# Editing a minibinder against an acyl-CoA thioesterase

A phenylalanine on a β-strand, with a helix alongside, marks the binding site on this acyl-CoA thioesterase from Halobacteriaceae. All structures and binding effects here are computed, not measured.

Target sequence: MTEFGFTHTVDVRYQDYDMLGHVNNAVYLTYLEDARSAYFAERLGLSFGDIDMVVAHLEVDFRAPVKDADEVDVAIAVTDVGDTSFTMGYEVRDGDTVALEGESVQVTVDPETGESRPIPEAWRDAFGSPTA

Starting minibinder, 81 residues: SYRITLDIGPIRKLFKSYEDYLNFLKILLVIAEEKQGLPVPPSKYPASSQSRIKFKSDKAFEKFKKYLEKKKLEKYFKGLQ

In silico complex, binder last:
């Protein structure tokens, strides 16, 4: 059972809805991205352009459509930490309903070469600090 | 579920608007569904999205093309001009 220690609230905009009245599936990916950025800003003080990593793998399960919502909550947990990579788990929640479950693997990279590098110690410290 | 690869930061800033980036993501999802053998009806393709995605500049467009080559996605975006 994944225990989520970080939650970010994302506004759902009118244009996020498709012709069927559901949030478009691609828009959920932007919610995950916004939540990841918020995670790094709050836990590490890093701004969006200063996060040197790539998403090597992303899996998502669309569980329930979002309808008529003005906001959703995105829960994030770091579920595994390797040498140059770490795994994040996600839930996108419309109130008490889980709309999406996800998992991504990120690889830290050297911004100059694009090659993988060890996860900075400050990041490891933040991943191991369940403060929420 | 399906599998996609995203490069955080560098690619998002190349698009002229958030809506242009979102249209790119829509195409990525369709590609991921096709690669997993999922049925992809024509209604899942955004209307005119491939021919209408706009970038901040010609330089940004060239960087985007390099990103596609690096990720081996260029064949899915051959209609971009």

Target residues are labelled as such; all others belong to the binder. Each mutant is made from the running best, and its edits carry forward only if it takes that place.

## Mutant 1

Y18->R and L29->I alter the binder's first helix, where Y18 hydrogen-bonds to target T30 and L29 rests on target N25 and A26. If edited this way, the binder is predicted to bind more strongly, and it becomes the running best.

R18 bonds to the backbone of target T30 and forms a salt bridge with target D34, while I29 contacts target A26 and L29. The charge pairing may help, though neither edit is tested alone.

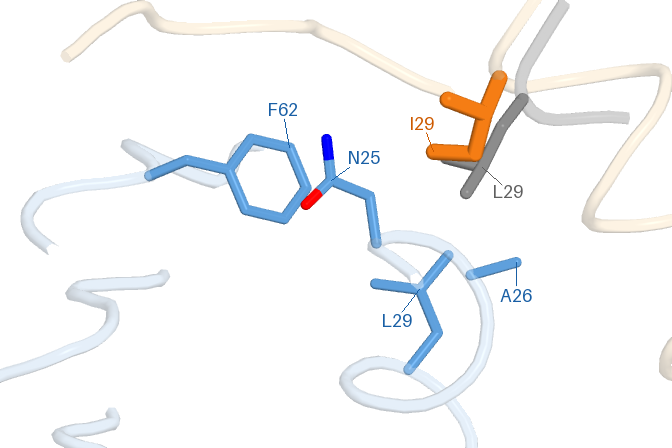
L29->I beside target N25, A26, L29 and F62, with the old side chain gray, the new orange and target residues blue. Here and below, any dashes link polar atoms that lie close in one sampled model; the discussion ignores those that don't recur across predictions.

## Mutant 2

Y2->F and I4->A change the first strand, and G9->F the following loop. Y2 hydrogen-bonds to target N25, I4 contacts target V60 and F62, and G9 pairs with the backbone of target V55. Relative to the running best, this mutant is expected to bind worse.

F2 stays against target F62 but lacks the hydroxyl, A4 keeps only its backbone bond, and F9 trades its own for contact with target V54. Any of these losses could matter.

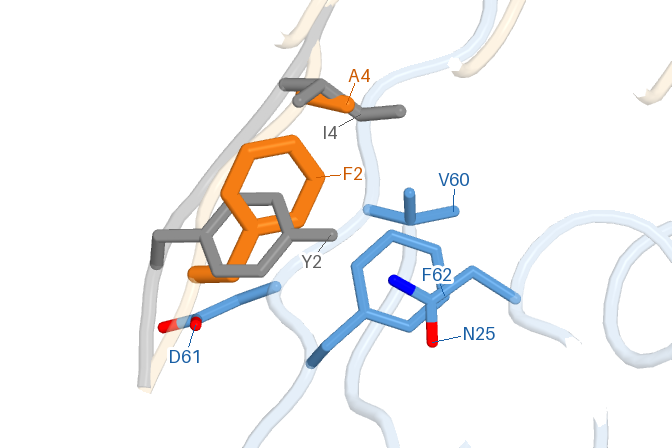
Y2->F and I4->A beside target N25, V60, D61 and F62.

## Mutant 3

R3->N and L6->H replace strand residues that meet target D61 through a salt bridge and target L58 through packing and backbone pairing, respectively. This mutant's affinity is estimated to be lower than that of the running best.

N3 and H6 only graze the target. The backbones of Y2 and I4 now pair with target V60 and L58, suggesting that the strand has slipped by two residues.

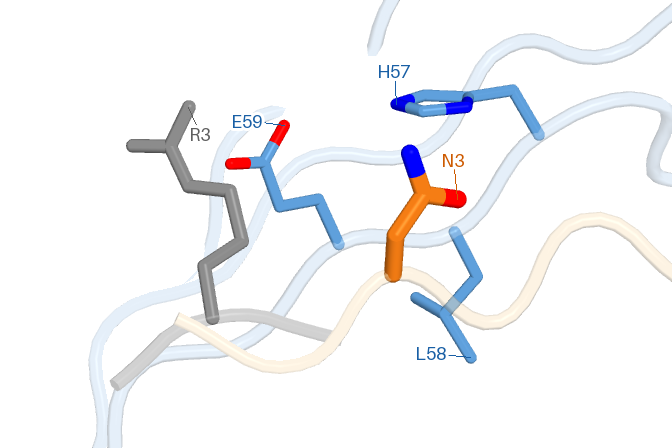
R3->N near target H57, L58 and E59, with the old binder laid onto the new pose.

## Mutant 4

R12->L removes a loop arginine that touches target F48 and forms a salt bridge with target E33; K35->N changes a helix residue with no steady partner. With these edits, modelled binding comes out far weaker.

No reliable binding arrangement emerges, so contacts cannot explain the drop or assign it to either edit.

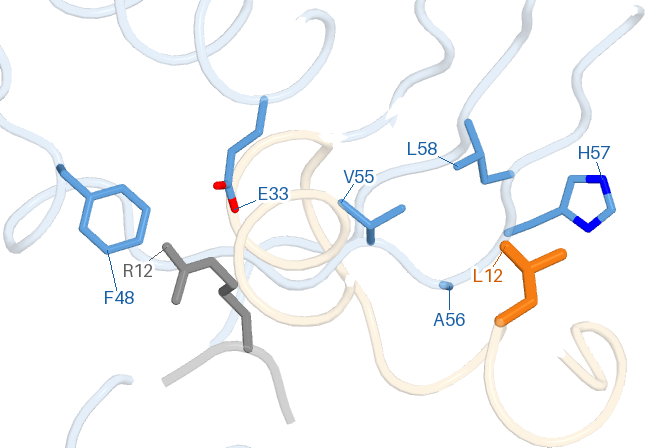
R12->L laid onto the earlier pose, near target E33, F48 and V55 to L58.

## Mutant 5

S1->G removes a terminal side chain lying against target R63, and R18->K replaces the helix arginine bonded to target T30 and D34. So edited, the binder is predicted to bind more strongly, and both edits are kept.

G1 makes little contact, and K18 retains the salt bridge. Elsewhere, I8 gains a backbone bond to target A56 and packing against target L58, so the benefit may be indirect.

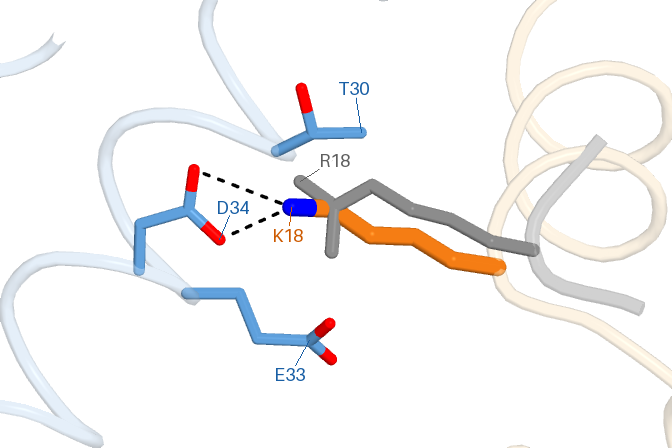
R18->K beside target T30, E33 and D34.

## Mutant 6

R12->G removes the loop side chain contacting target E33 and F48. In the helix, I29->L changes a residue against target N25, A26 and L29, and E33->M one that only brushes target N25. Relative to the running best, this mutant is expected to bind better, and it takes over.

The binder shifts. L29 also reaches target F62, M33 settles on target N25, and G9 pairs with target A56, while G12 hardly engages. Fuller nonpolar packing and a more flexible loop may both contribute.

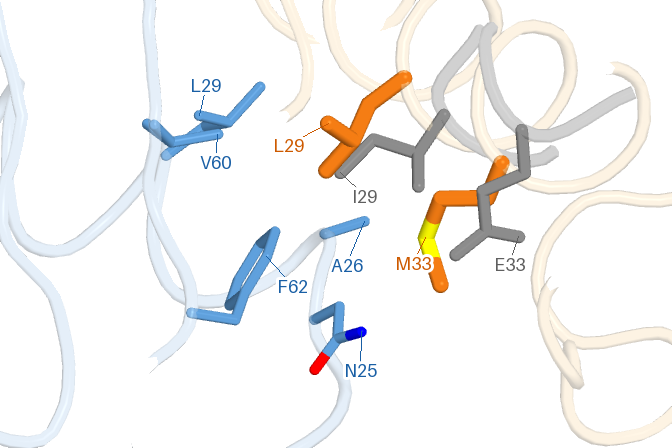
I29->L and E33->M beside target N25, A26, L29 and F62.

## Mutant 7

R3->Q, L29->V and K44->N alter, respectively, a strand salt bridge with target E59, helix packing that reaches target F62, and a loop bond to the backbone of target Q15. Affinity is estimated to be far lower than that of the running best.

Neutral Q3 loses the bridge, and the shorter V29 misses target N25 and F62. A new bond from N44 to target N24 apparently cannot compensate.

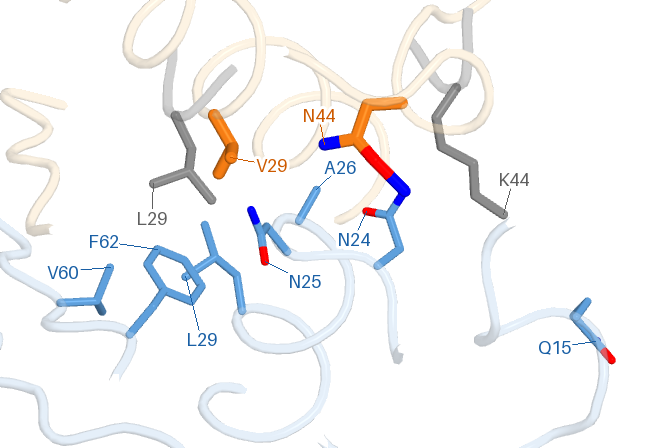
L29->V and K44->N with target Q15, N24, N25 and F62.

## Mutant 8

Y2->S removes the strand's ring against target F62 and N25. K26->Y replaces a helix lysine that lies along target A26 and L29 and bonds to target T30. With these edits, computed binding comes out much weaker.

S2 keeps backbone pairing without the packing, and Y26 touches only target A26. Both strand and helix probably lose grip.

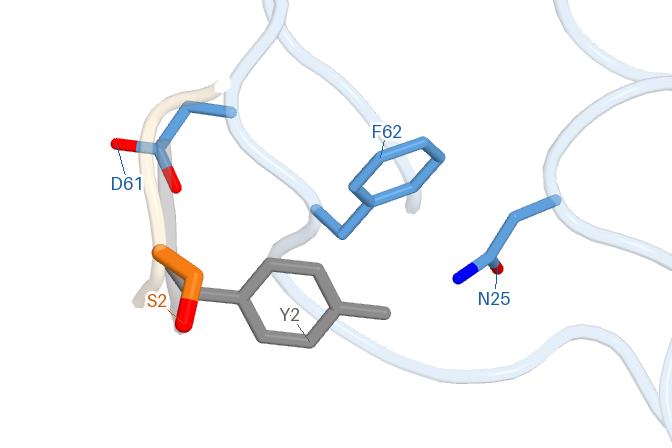
Y2->S beside target N25, D61 and F62.

## Mutant 9

Y2->M and L6->T change strand residues resting on target F62 and L58, while M33->T changes a helix contact with target N25. If given these edits, the binder is predicted to bind far less strongly.

The complex cannot be modelled with confidence. Weakening several packing sites together is a plausible cause, but no contacts confirm it.

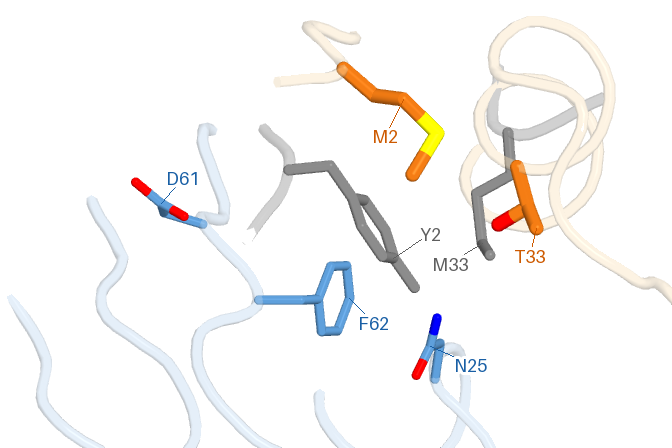
Y2->M and M33->T laid onto the earlier pose, near target N25, D61 and F62.

## Mutant 10

D7->T, I8->S and G12->F span the strand's end and the loop. D7 and G12 make little contact, whereas I8 covers target A56 and H57. Relative to the running best, this mutant is expected to bind far worse.

T7 bonds to target H57 and F12 meets target V54 and V109, but S8 retains only backbone pairing. G9 and P10 also lose contacts, suggesting an unseated loop.

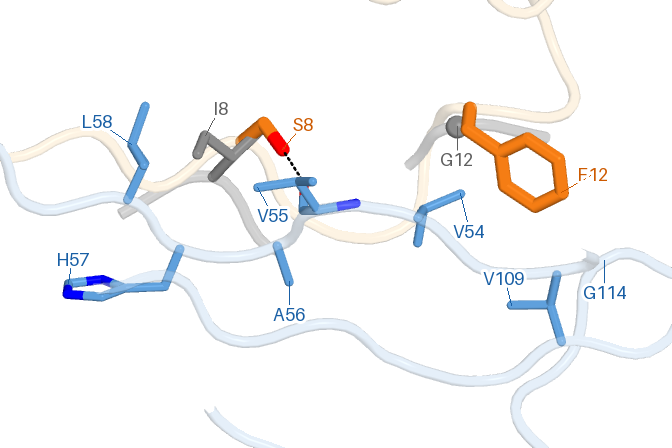
I8->S and G12->F beside target V54, A56, H57 and V109.

## Mutant 11

R3->D reverses the strand charge paired with target E59, and L22->T replaces a helix leucine against target L29 and T30. This mutant's estimated affinity is lower than that of the running best.

D3 scarcely engages, perhaps repelled by the acidic target strand. T22 exchanges packing for a hydrogen bond to target E33.

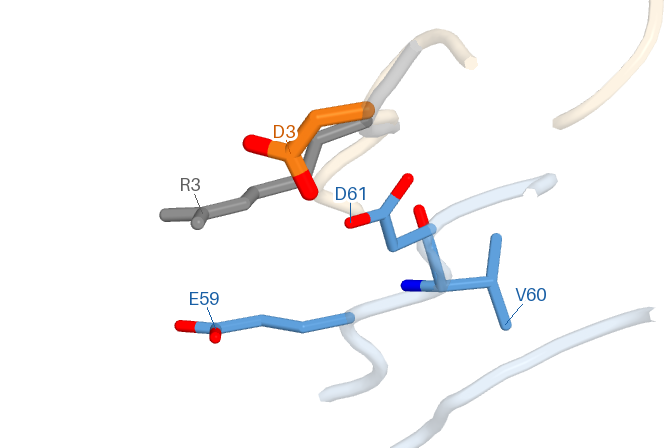
R3->D beside target E59, V60 and D61.

## Mutant 12

Y2->K replaces the ring on target F62. In the loop, P10->L changes a contact with target V107, and G12->R adds a side chain near target V54. With these edits, predicted binding comes out weaker.

L10 and R12 both reach target V54, but K2 loses the tyrosine's packing and hydrogen bonds, which may outweigh those gains.

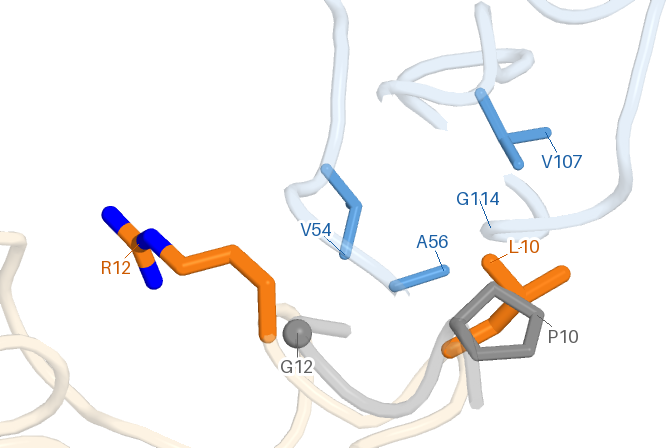
P10->L and G12->R beside target V54, A56, V107 and G114.

## Mutant 13

Y2->W and I8->W enlarge the strand residue on target F62 and the loop residue on target A56 and H57. If it carries both, the binder is predicted to bind much less strongly.

No dependable placement is found. The bulky rings may crowd the strand pairing, though there are no contacts to show this.

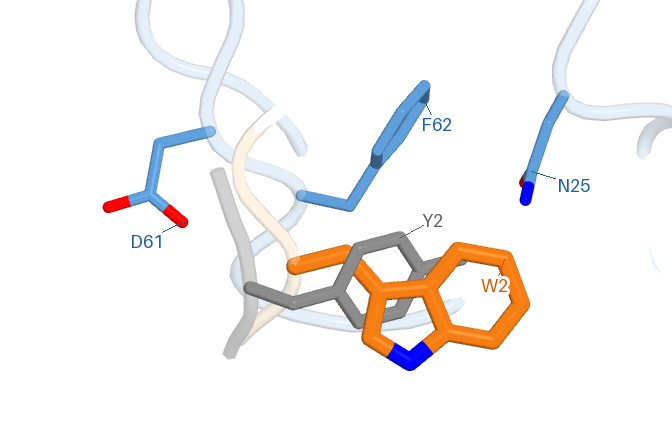
Y2->W with target N25, D61 and F62.

## Mutant 14

T5->W changes a lightly engaged strand residue, K18->V a helix lysine now bonded to the backbone of target F48 and I51, and Y45->V a loop contact with target A26. Relative to the running best, this mutant is expected to bind far worse.

W5 bonds to target E59, but V45 disengages. V18 touches target E33 and F48 yet has no amine to offer backbone carbonyls, a likely part of the cost.

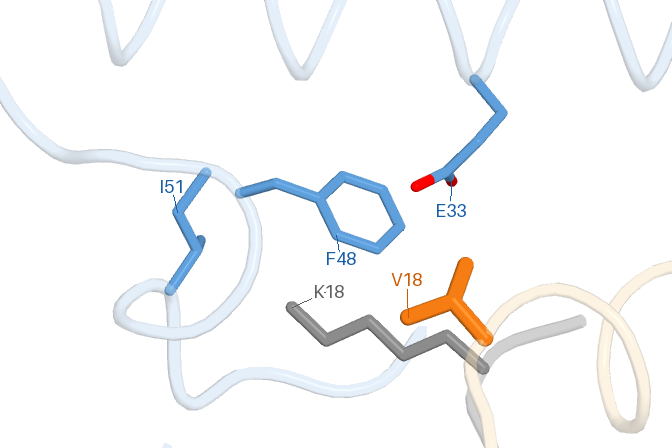
K18->V beside target E33, F48 and I51.

## Mutant 15

L6->E replaces the strand leucine on target L58, and K44->Y the loop lysine bonded to target Q15. Affinity is estimated to be below that of the running best.

Y44 finds target D18, N24 and N25, but P42 and Y45 lose their contacts. E6 keeps backbone pairing without packing, probably because a carboxylate suits a leucine neighbour poorly.

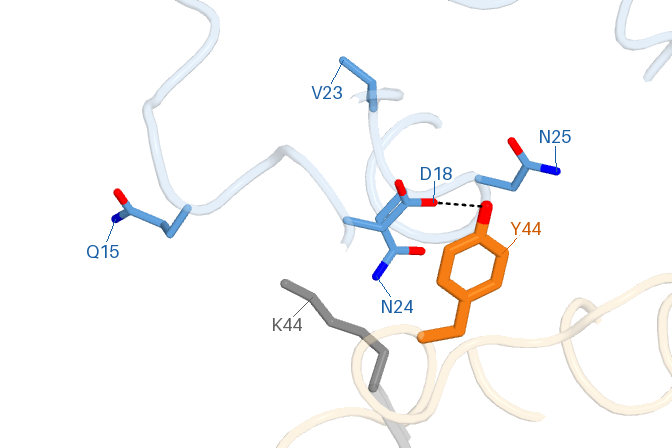
K44->Y beside target Q15, D18, N24 and N25.

## Mutant 16

K13->N alters a loop salt bridge with target E115, and L29->F enlarges the helix residue against target N25, A26, L29 and F62. With this pair, modelled binding comes out weaker.

F29 additionally reaches target V60, while N13 touches target V109 and G114 without the bridge, and K26 leaves target L29. Lost charge pairing or crowding by the ring could be responsible.

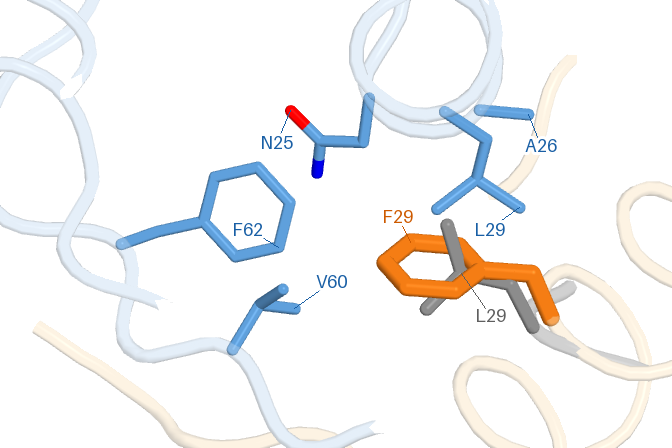
L29->F beside target N25, A26, L29, V60 and F62.

## Mutant 17

Y2->H, L6->Y and D7->P all fall in the strand, where Y2 and L6 pair with target F62 and L58, and D7 skims target A56 and H57. So edited, the binder is predicted to bind far less strongly.

It docks differently, with H2 paired to target V60, Y6 on target V55 and P7 free. Proline lacks an amide hydrogen and may distort the strand, though its effect is not isolated.

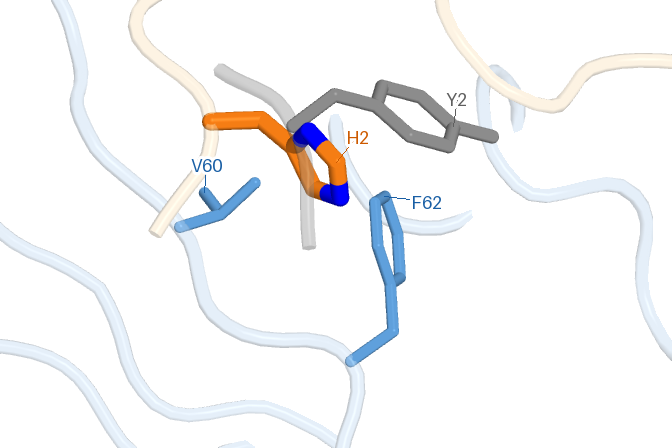
Y2->H near target V60 and F62, with the old binder laid onto the new pose.

## Mutant 18

T5->Q lengthens a strand residue with little contact, and Y21->V replaces a helix tyrosine that rests on target V55 and bonds to its backbone. Relative to the running best, this mutant is expected to bind worse.

Q5 reaches target E59, but V21 has no steady partner, presumably because it lacks tyrosine's length and hydroxyl.

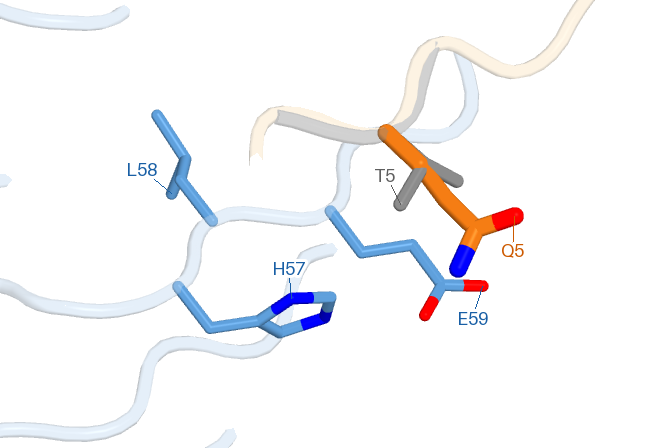
T5->Q beside target H57, L58 and E59.

## Mutant 19

I8->F enlarges the loop residue on target A56 and H57, and L68->A trims a third-helix residue with no steady target contact. The estimated affinity is far lower than that of the running best.

F8 keeps its partners and adds target V55, yet K18, L22 and K26 lose contacts. The ring may displace the first helix, or A68 may loosen the fold.

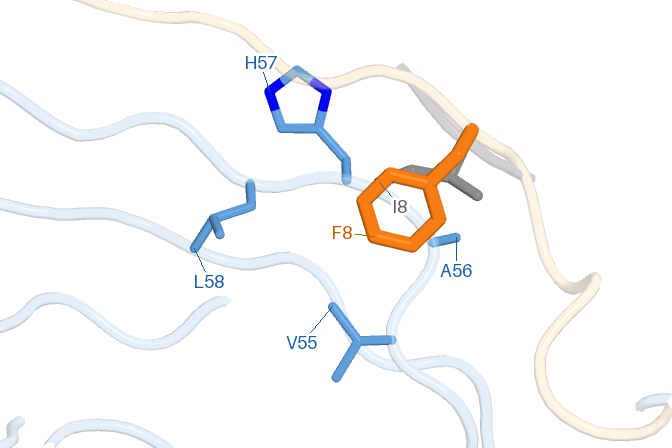
I8->F beside target V55, A56, H57 and L58.

## What this target wants from a binder

Mutant 6 is the overall best, predicted to bind far better than the start. It carries S1->G, R12->G, Y18->K and E33->M, with position 29 back at leucine.

Final sequence: GYRITLDIGPIGKLFKSKEDYLNFLKILLVIAMEKQGLPVPPSKYPASSQSRIKFKSDKAFEKFKKYLEKKKLEKYFKGLQ

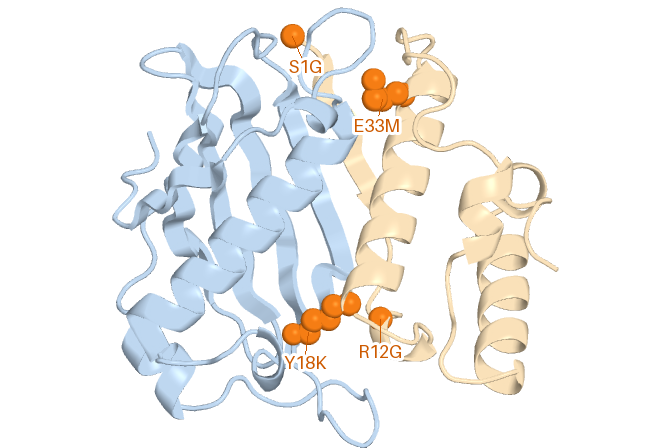
The final complex, target pale blue and binder pale orange, with side chains that differ from the start as orange spheres.

The predictions favor a binder strand and loop paired with the target backbone from A56 to F62. They prefer tyrosine at position 2, for target F62 and N25, arginine at 3 opposite target E59, and medium-sized aliphatic residues at 4, 6 and 8. In the loop, they favor glycines at 9 and 12 and lysine at 13 facing target E115.

On the helix, they favor lysine at 18 and tyrosine at 21 to bond to the target backbone, with L22, K26, L29 and M33 covering the target helix from N25 to T30.

Because the edits come in groups, each preference is an inference. The predictions nevertheless argue against replacing Y2, removing the positive charge at 3, placing polar residues at 6 or 8, or putting large rings at 8 or 29, even where a new side chain gains contacts of its own.